A proline sits exposed on a helix of the bacterial small ribosomal subunit protein uS19, with nonpolar side chains and acidic residues around it. This patch is the target site for a nanobody (VHH), whose residues are numbered sequentially along the chain rather than by an antibody scheme. All structures and outcomes described here are computed, and none has been checked by experiment.

Target sequence: MSRSSKKGPYIEPSLMKKVQAMKAADKKKPIKTWSRRSTIFPDFVGLNFEVHNGKSFVNVYVTEDMIGHKLGEFAQTRTFKQHTSNRKDLAK

Starting nanobody: QVQLVESGGGLVQAGGSLRLSCAASGSTSSIRGMGWYRQAPGKQRELVAAIIGKRWIEYADSVKGRFTISRGNAKNTVYLQMNSLSVEDTAVYYCAAADSYSTSWLYRLEEVNYWGQGTQVTVSS

The two are predicted to dock like this:
Amino acid sequence: MSRSSKKGPYIEPSLMKKVQAMKAADKKKPIKTWSRRSTIFPDFVGLNFEVHNGKSFVNVYVTEDMIGHKLGEFAQTRTFKQHTSNRKDLAK
Amino acid sequence: QVQLVESGGGLVQAGGSLRLSCAASGSTSSIRGMGWYRQAPGKQRELVAAIIGKRWIEYADSVKGRFTISRGNAKNTVYLQMNSLSVEDTAVYYCAAADSYSTSWLYRLEEVNYWGQGTQVTVSS
Repeated sequence: MSRSSKKGPYIEPSLMKKVQAMKAADKKKPIKTWSRRSTIFPDFVGLNFEVHNGKSFVNVYVTEDMIGHKLGEFAQTRTFKQHTSNRKDLAK
Repeated sequence: QVQLVESGGGLVQAGGSLRLSCAASGSTSSIRGMGWYRQAPGKQRELVAAIIGKRWIEYADSVKGRFTISRGNAKNTVYLQMNSLSVEDTAVYYCAAADSYSTSWLYRLEEVNYWGQGTQVTVSS
């Protein structure tokens, strides 16, 4: 159940805690997360994330242009058959 | 050093509008966010609106739908359009700037890097 306030971008509280802890850390490490629905806050810029796509973790380095998007937008849910995958390299 | 200069304050009747401007000068390349705070007599300084980076905008609940923060063509200028003013909006309004993309400076005022001198907004009934 989402919050009743309907205000502000959604972010999983545990993810924000991990981000703040990582920003304070002497050595930065990728932050593993399953929270594909969390919004990329300005605080995320310059950090690496490993975002689960349903099968594995996808590395996501956050830049300013990504602020306001959802983390899951940068870790596609599954490998798909490419729209053009059969056009090229029909192996001989 | 960064200097922040506010303008546009004054006396306005309830229901009226004002537009505040803040221009930053000096070593402004480090600025990552700018915003507006206000302080009414006897109250603590509180966030009104802020822009972080290109498009992250936050508003206090009390001003949503009435106030709009925007950037000027030069990214070192911000505006606050204040519509539907009421006596509760009477305060000194301060421009603020931060060198960080963090959102923590919005609510932890000691993390704000630069403050303006403030401009008085008075709303009469």

The proline is target P42, and the nanobody surrounds it with I52 and W56 from CDR2 and Y101 and T103 from CDR3. At the rim, nanobody S102 and T103 hydrogen-bond to target D43, K54 and Y101 to target E64, and R55 to target H69. Each mutant is made from, and compared with, the best design so far, called the template. The starting nanobody is the first template.

The replacement K54E leaves predicted affinity about the same. The lysine lies against target E64, bonds to it through the backbone and forms a salt bridge with target D65. Glutamate gives these up and brings a negative charge near E64. New contacts, from nanobody R55 to target I67 and from nanobody D61 to target K6, may compensate. The template keeps K54.

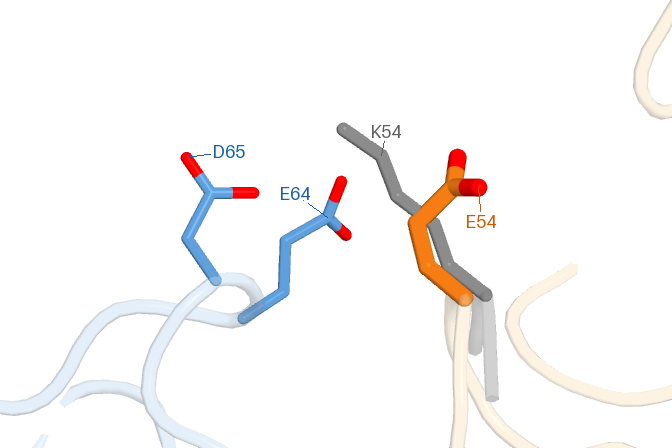
K54E beside target E64 and D65, with the old side chain in gray, the new one in orange and target residues in blue. Dashes in these pictures mark polar contacts in a single prediction; the discussion ignores those that don't recur across predictions.

At the same position, K54Y produces no clear predicted change. Tyrosine preserves the backbone hydrogen bond and the packing with target E64 but cannot form the salt bridge to D65. Both mutants suggest that this bridge contributes little, as is common for charge pairs exposed to water. Lysine again stays.

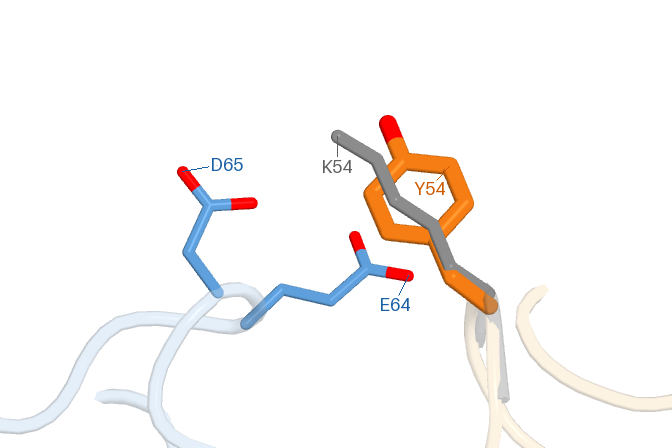
K54Y with target E64 and D65.

W56L/Y101V gives a predicted loss. In the template, the tryptophan spreads across target P9, T39, F41, P42, I67 and G68, while the tyrosine covers target P42, V45 and E64. The mutant has no reliable modelled position on the target. Leucine and valine are probably too small to cover the same surface, although their effects cannot be separated.

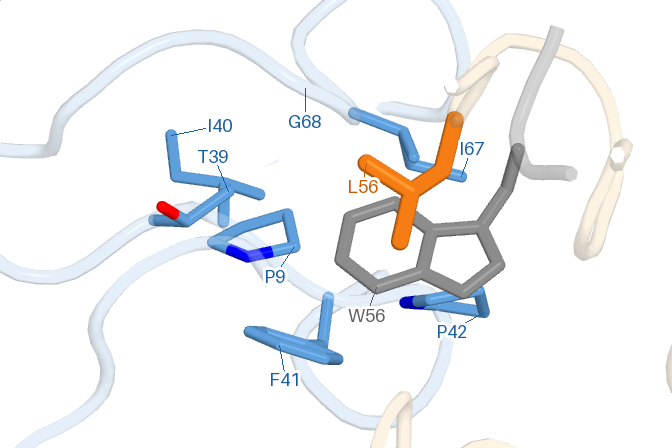
W56L among target P9, T39, F41, P42, I67 and G68.

With K54H/R55W/W56V/Y101L, predicted affinity decreases sharply. Both aromatic rings on target P42 are removed again, along with the arginine that bonds to target H69 and the lysine that pairs with target D65. No dependable complex emerges, so the tryptophan introduced at 55 evidently does not rescue this combination.

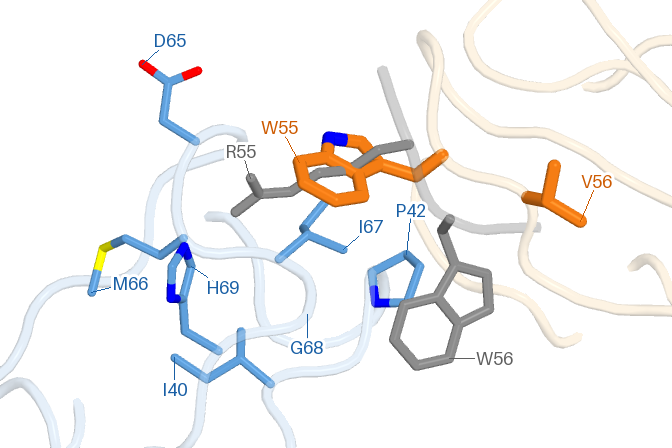
W56V and R55W, laid onto the template's pose, near target P42, D65, I67 and H69.

The mutant R55T/W56P/Y101R/S102F shows a large predicted loss. Its placement is uncertain, so only the old contacts offer clues. Proline replaces the broad tryptophan ring and constrains the backbone, arginine brings charge to a position facing target P42 and V45, and the phenylalanine side chain cannot take over serine's hydrogen bond to target D43. Any of these could contribute, and the starting nanobody remains the template.

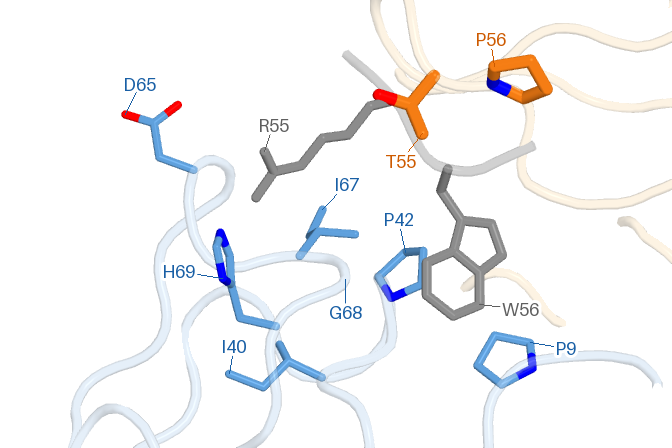
W56P and R55T, superimposed on the template's pose, with target P9, P42, I67 and H69.

For I57L/Y101M, predicted affinity increases. Methionine covers target P42, V45 and E64 as tyrosine does. The hydrogen bond to E64 disappears, a backbone hydrogen bond to target K23 appears, and nanobody W56 loses touch with target G68. A flexible, nonpolar chain plausibly suits this patch. Position 57 has no steady contact before or after, but it could still influence CDR2. Both replacements enter the template.

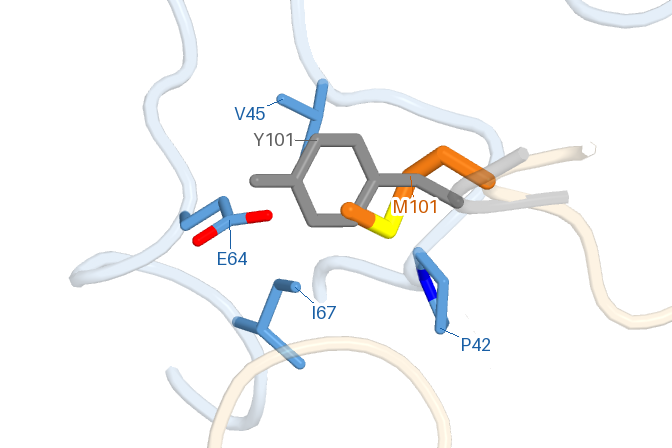
Y101M against target P42, V45, E64 and I67.

M101K/S104R brings a steep decrease in predicted affinity. The template's methionine rests on target P42, V45 and E64, whereas S104 only grazes target D43. Positive charges might seem suited to these acidic neighbors, yet the mutant cannot be placed with confidence. One possible cost is stripping water from a lysine beside proline and valine.

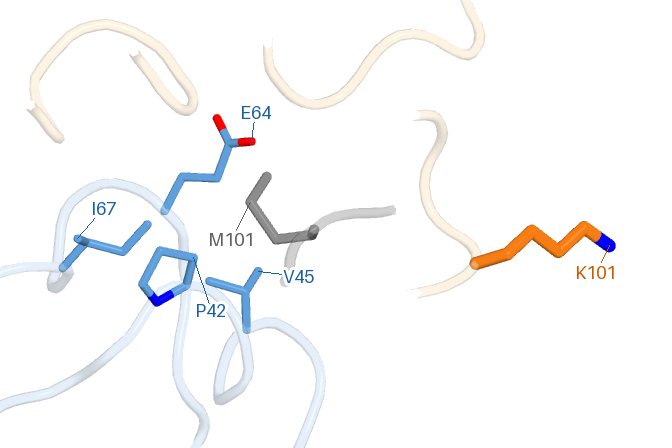
M101K, laid onto the template's pose, near target P42, V45, E64 and I67.

Combining I52F/M101N results in a predicted loss. Phenylalanine meets target P42 as isoleucine does, and asparagine still touches target P42 and V45 while hydrogen-bonding to E64. Nanobody R32 gains a salt bridge to E64 and R55 leans on target H69, but the links from K54 to target D65 and from S102 to target D43 vanish. A short polar amide may cover the patch poorly, though either replacement could be responsible. Neither is kept.

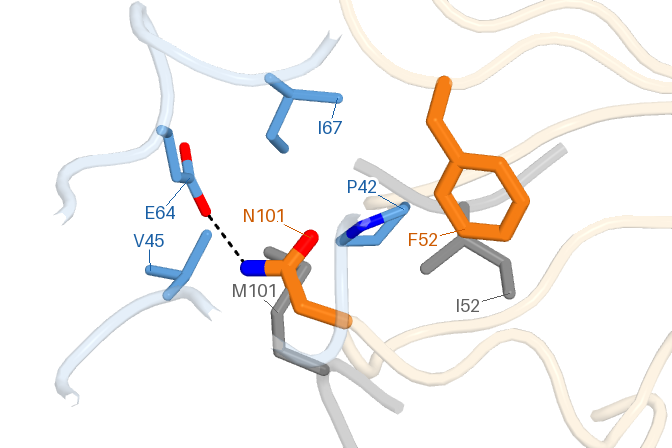
M101N and I52F with target P42, V45, E64 and I67.

Y59F/T103I yields a predicted gain. Isoleucine surrenders threonine's side-chain hydrogen bond to target D43, retains the backbone one, and extends the packing from target P42 to F41. Nanobody R55 also settles against target D65. Added nonpolar contact may outweigh the lost bond, although Y59F, which has no lasting contact in either form, may contribute indirectly. The pair is carried forward.

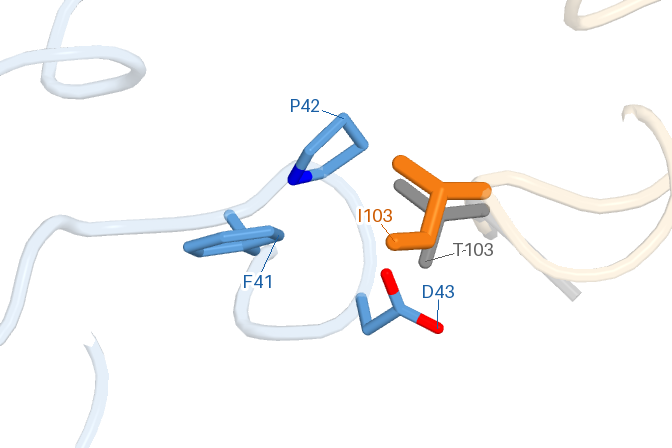
T103I beside target F41, P42 and D43.

When I52F is made alone, predicted affinity decreases. Either side chain touches target P42, so the differences lie with the neighbors. Nanobody R55 moves its packing from target D65 and I67 to G68 and bonds to H69, K54 loses its bridge to D65, and R32 gains one to target E64. The larger ring seems to force a rearrangement that does not pay in this background, and I52 stays.

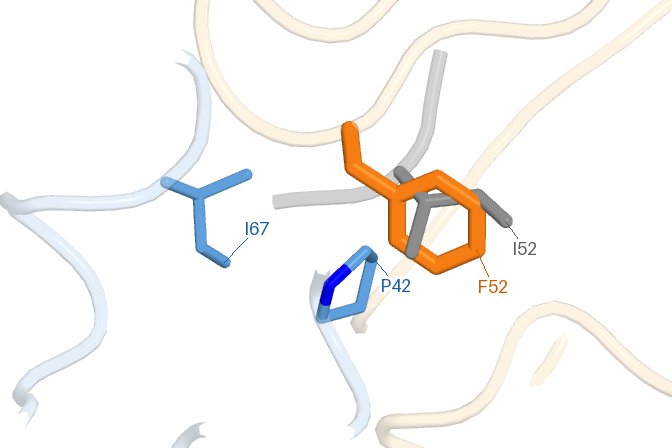
I52F near target P42 and I67, with the template laid onto the mutant's pose.

A large predicted loss follows from I52V/G53R/R55G/S102I. The replacements remove the arginine that engages target D65 and I67 and the serine that bonds to target D43, and they shorten a side chain on target P42. They also put a bulky arginine where glycine just brushes target E64. Lost contacts and crowding are both plausible causes, but there is no trustworthy pose to decide between them.

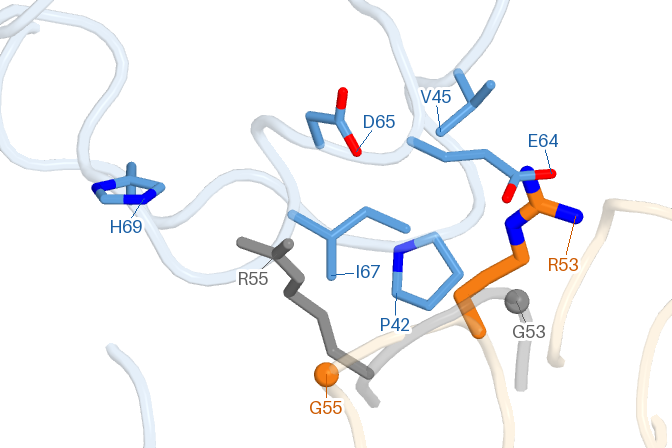
R55G and G53R, overlaid on the template's pose, with target E64, D65, I67 and H69.

With R32K/I52F/E58Q/D99E, predicted affinity increases. The nanobody shifts on the target, and previously unengaged positions join in: K32 forms a salt bridge with target E64, and Q58 lies against target G8. F52 rests on target P42, while position 99 stays out of steady contact. Nanobody R55 leaves target D65 and I67 for G68 and H69, and K54 loses its bridge to D65. Since I52F alone is unfavorable, its companions must make the difference, perhaps by supporting a pose that accommodates the ring. All four join the template.

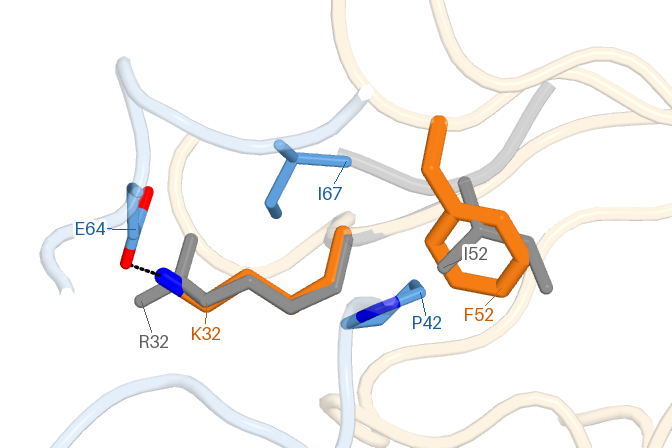
I52F and R32K near target P42, E64 and I67, with the earlier template laid onto the mutant's pose.

The single replacement F52L causes a large predicted loss. Leucine takes away the ring that lies on target P42, and the binding arrangement becomes uncertain. Isoleucine, of the same size, serves in earlier templates, so an aromatic ring is not a general requirement. More likely, the shifted pose depends on phenylalanine's reach or flat shape.

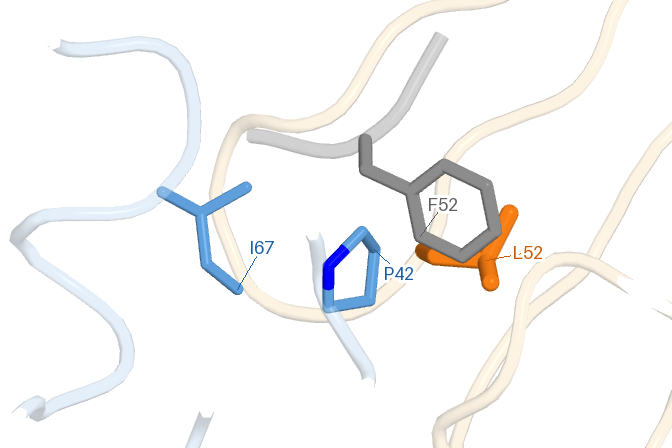
F52L with target P42 and I67.

In L57I/I103M, predicted affinity falls steeply. The template's L57 only skims target P9, while I103 fits against target F41 and P42 and bonds to D43 through its backbone. The mutant finds no convincing orientation. Flexible methionine may fill this spot less well than branched isoleucine, but the return to isoleucine at 57 may matter too.

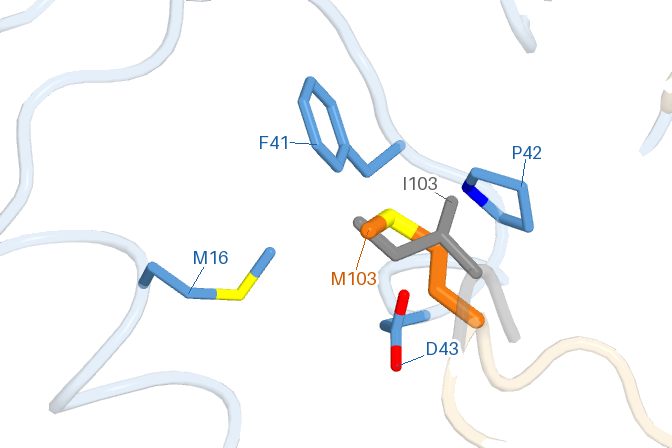
I103M among target M16, F41, P42 and D43.

S100T/Y107G makes little difference to predicted affinity. Neither CDR3 position holds a steady contact with the target before or after, which may explain why the mutant tolerates losing an entire aromatic ring. The template is unchanged.

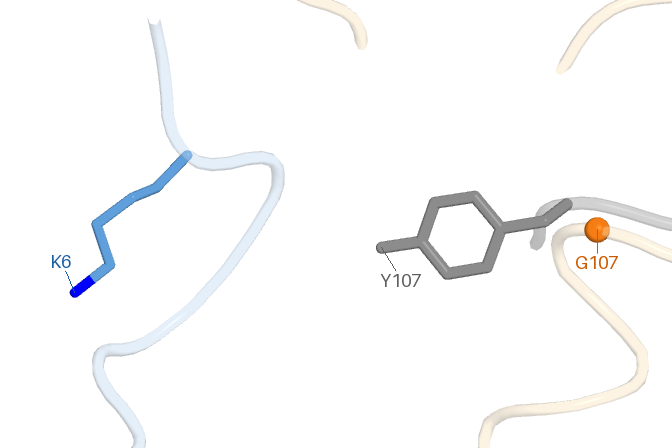
Y107G with target K6.

On its own, S100T gives a predicted gain. Neither serine nor threonine touches the target consistently, so contacts do not explain the result. The branched side chain might steady the loop next to nanobody M101. Comparison with the previous mutant suggests that Y107G cancels this benefit, a reminder that a neutral pair can hide opposing effects. T100 is adopted.

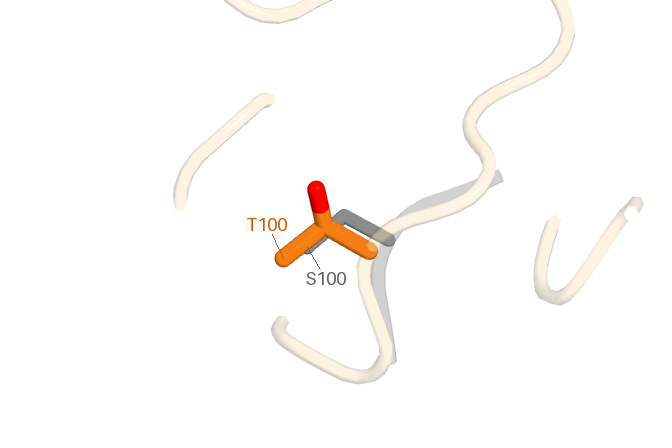
S100T, with no target residue near enough to be drawn.

For F52Y/W56I, the result is a large predicted loss. Tyrosine adds a hydroxyl to the ring on target P42, and isoleucine replaces the tryptophan spanning target P9, F41, P42, I67 and G68. As with every other mutant lacking W56, no reliable complex is modelled. That pattern points to the tryptophan, although the hydroxyl may carry its own cost.

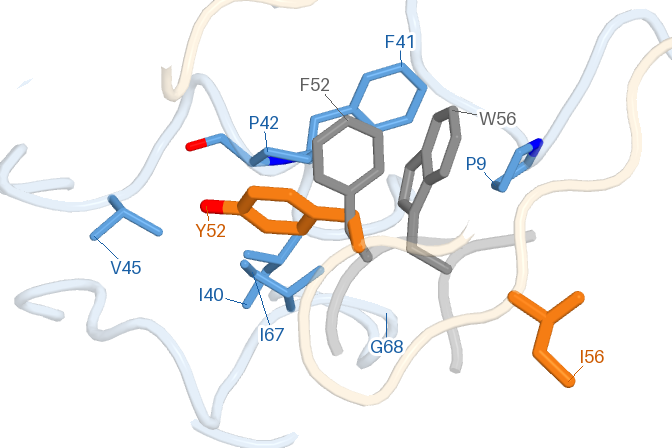
W56I and F52Y, laid onto the template's pose, near target P9, F41, P42, I67 and G68.

M101Y/I103T restores two starting residues, and predicted affinity decreases greatly. Tyrosine keeps methionine's contacts, reaches target I67 and bonds to target E64. Threonine regains its side-chain bond to target D43 but gives up isoleucine's contact with target M16 and F41. Meanwhile nanobody K32 loses its salt bridge to E64, and S102 its bond to D43. The restored hydroxyls may simply displace existing partners of these acids while nonpolar contact is lost. Neither replacement is retained.

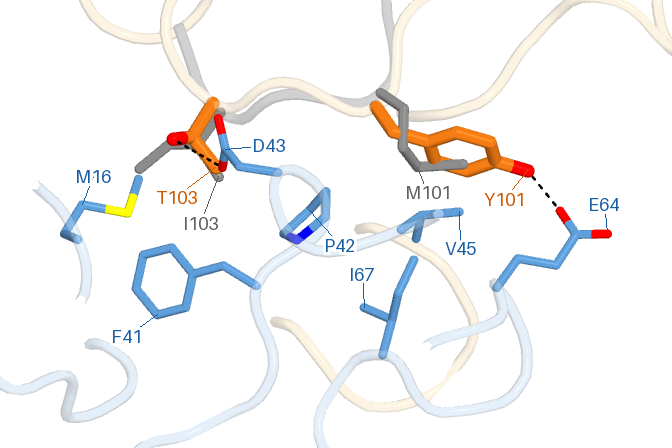
M101Y and I103T with target M16, F41, P42, D43, V45, E64 and I67.

The best design overall is R32K/I52F/I57L/E58Q/Y59F/D99E/S100T/Y101M/T103I. It shows a large predicted gain over the starting nanobody, with moderate confidence in the modelled interface.

Final nanobody: QVQLVESGGGLVQAGGSLRLSCAASGSTSSIKGMGWYRQAPGKQRELVAAIFGKRWLQFADSVKGRFTISRGNAKNTVYLQMNSLSVEDTAVYYCAAAETMSISWLYRLEEVNYWGQGTQVTVSS

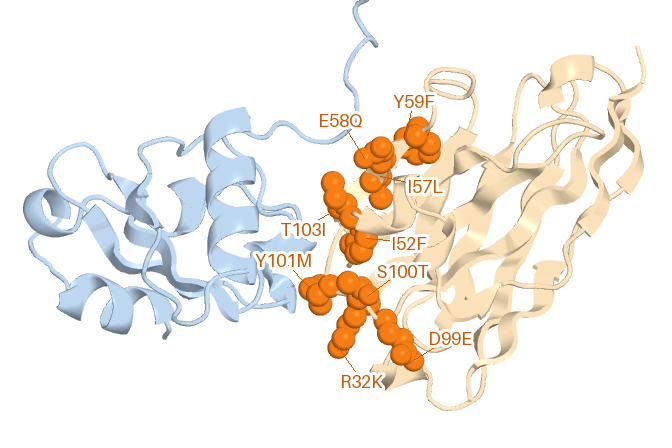
The whole final complex, with the target in pale blue, the nanobody in pale orange and side chains that differ from the start as orange spheres.

The predictions favor a binder that encloses target P42 in well-fitted nonpolar side chains. Nanobody W56 supplies a broad ring that also covers target P9, F41, I67 and G68, and it appears important, although it is never replaced alone. M101 lays a flexible chain across target P42, V45 and E64, and the branched I103 reaches target M16 and F41. F52 completes the enclosure, but is favored only in the company of the replacements at 32, 58 and 99.

Around this core, the favored contacts are polar. Nanobody K32 pairs with target E64, S102 and the backbone of I103 bond to target D43, R55 bonds to target H69, and Q58 bonds to the backbone of target K7. Threonine is preferred at 100 despite having no steady contact, and position 54 tolerates glutamate or tyrosine in the starting background. The predictions disfavor leucine in place of F52, as well as combinations that shrink W56, put a charged or short side chain at 101, or return hydroxyl-bearing residues to both 101 and 103.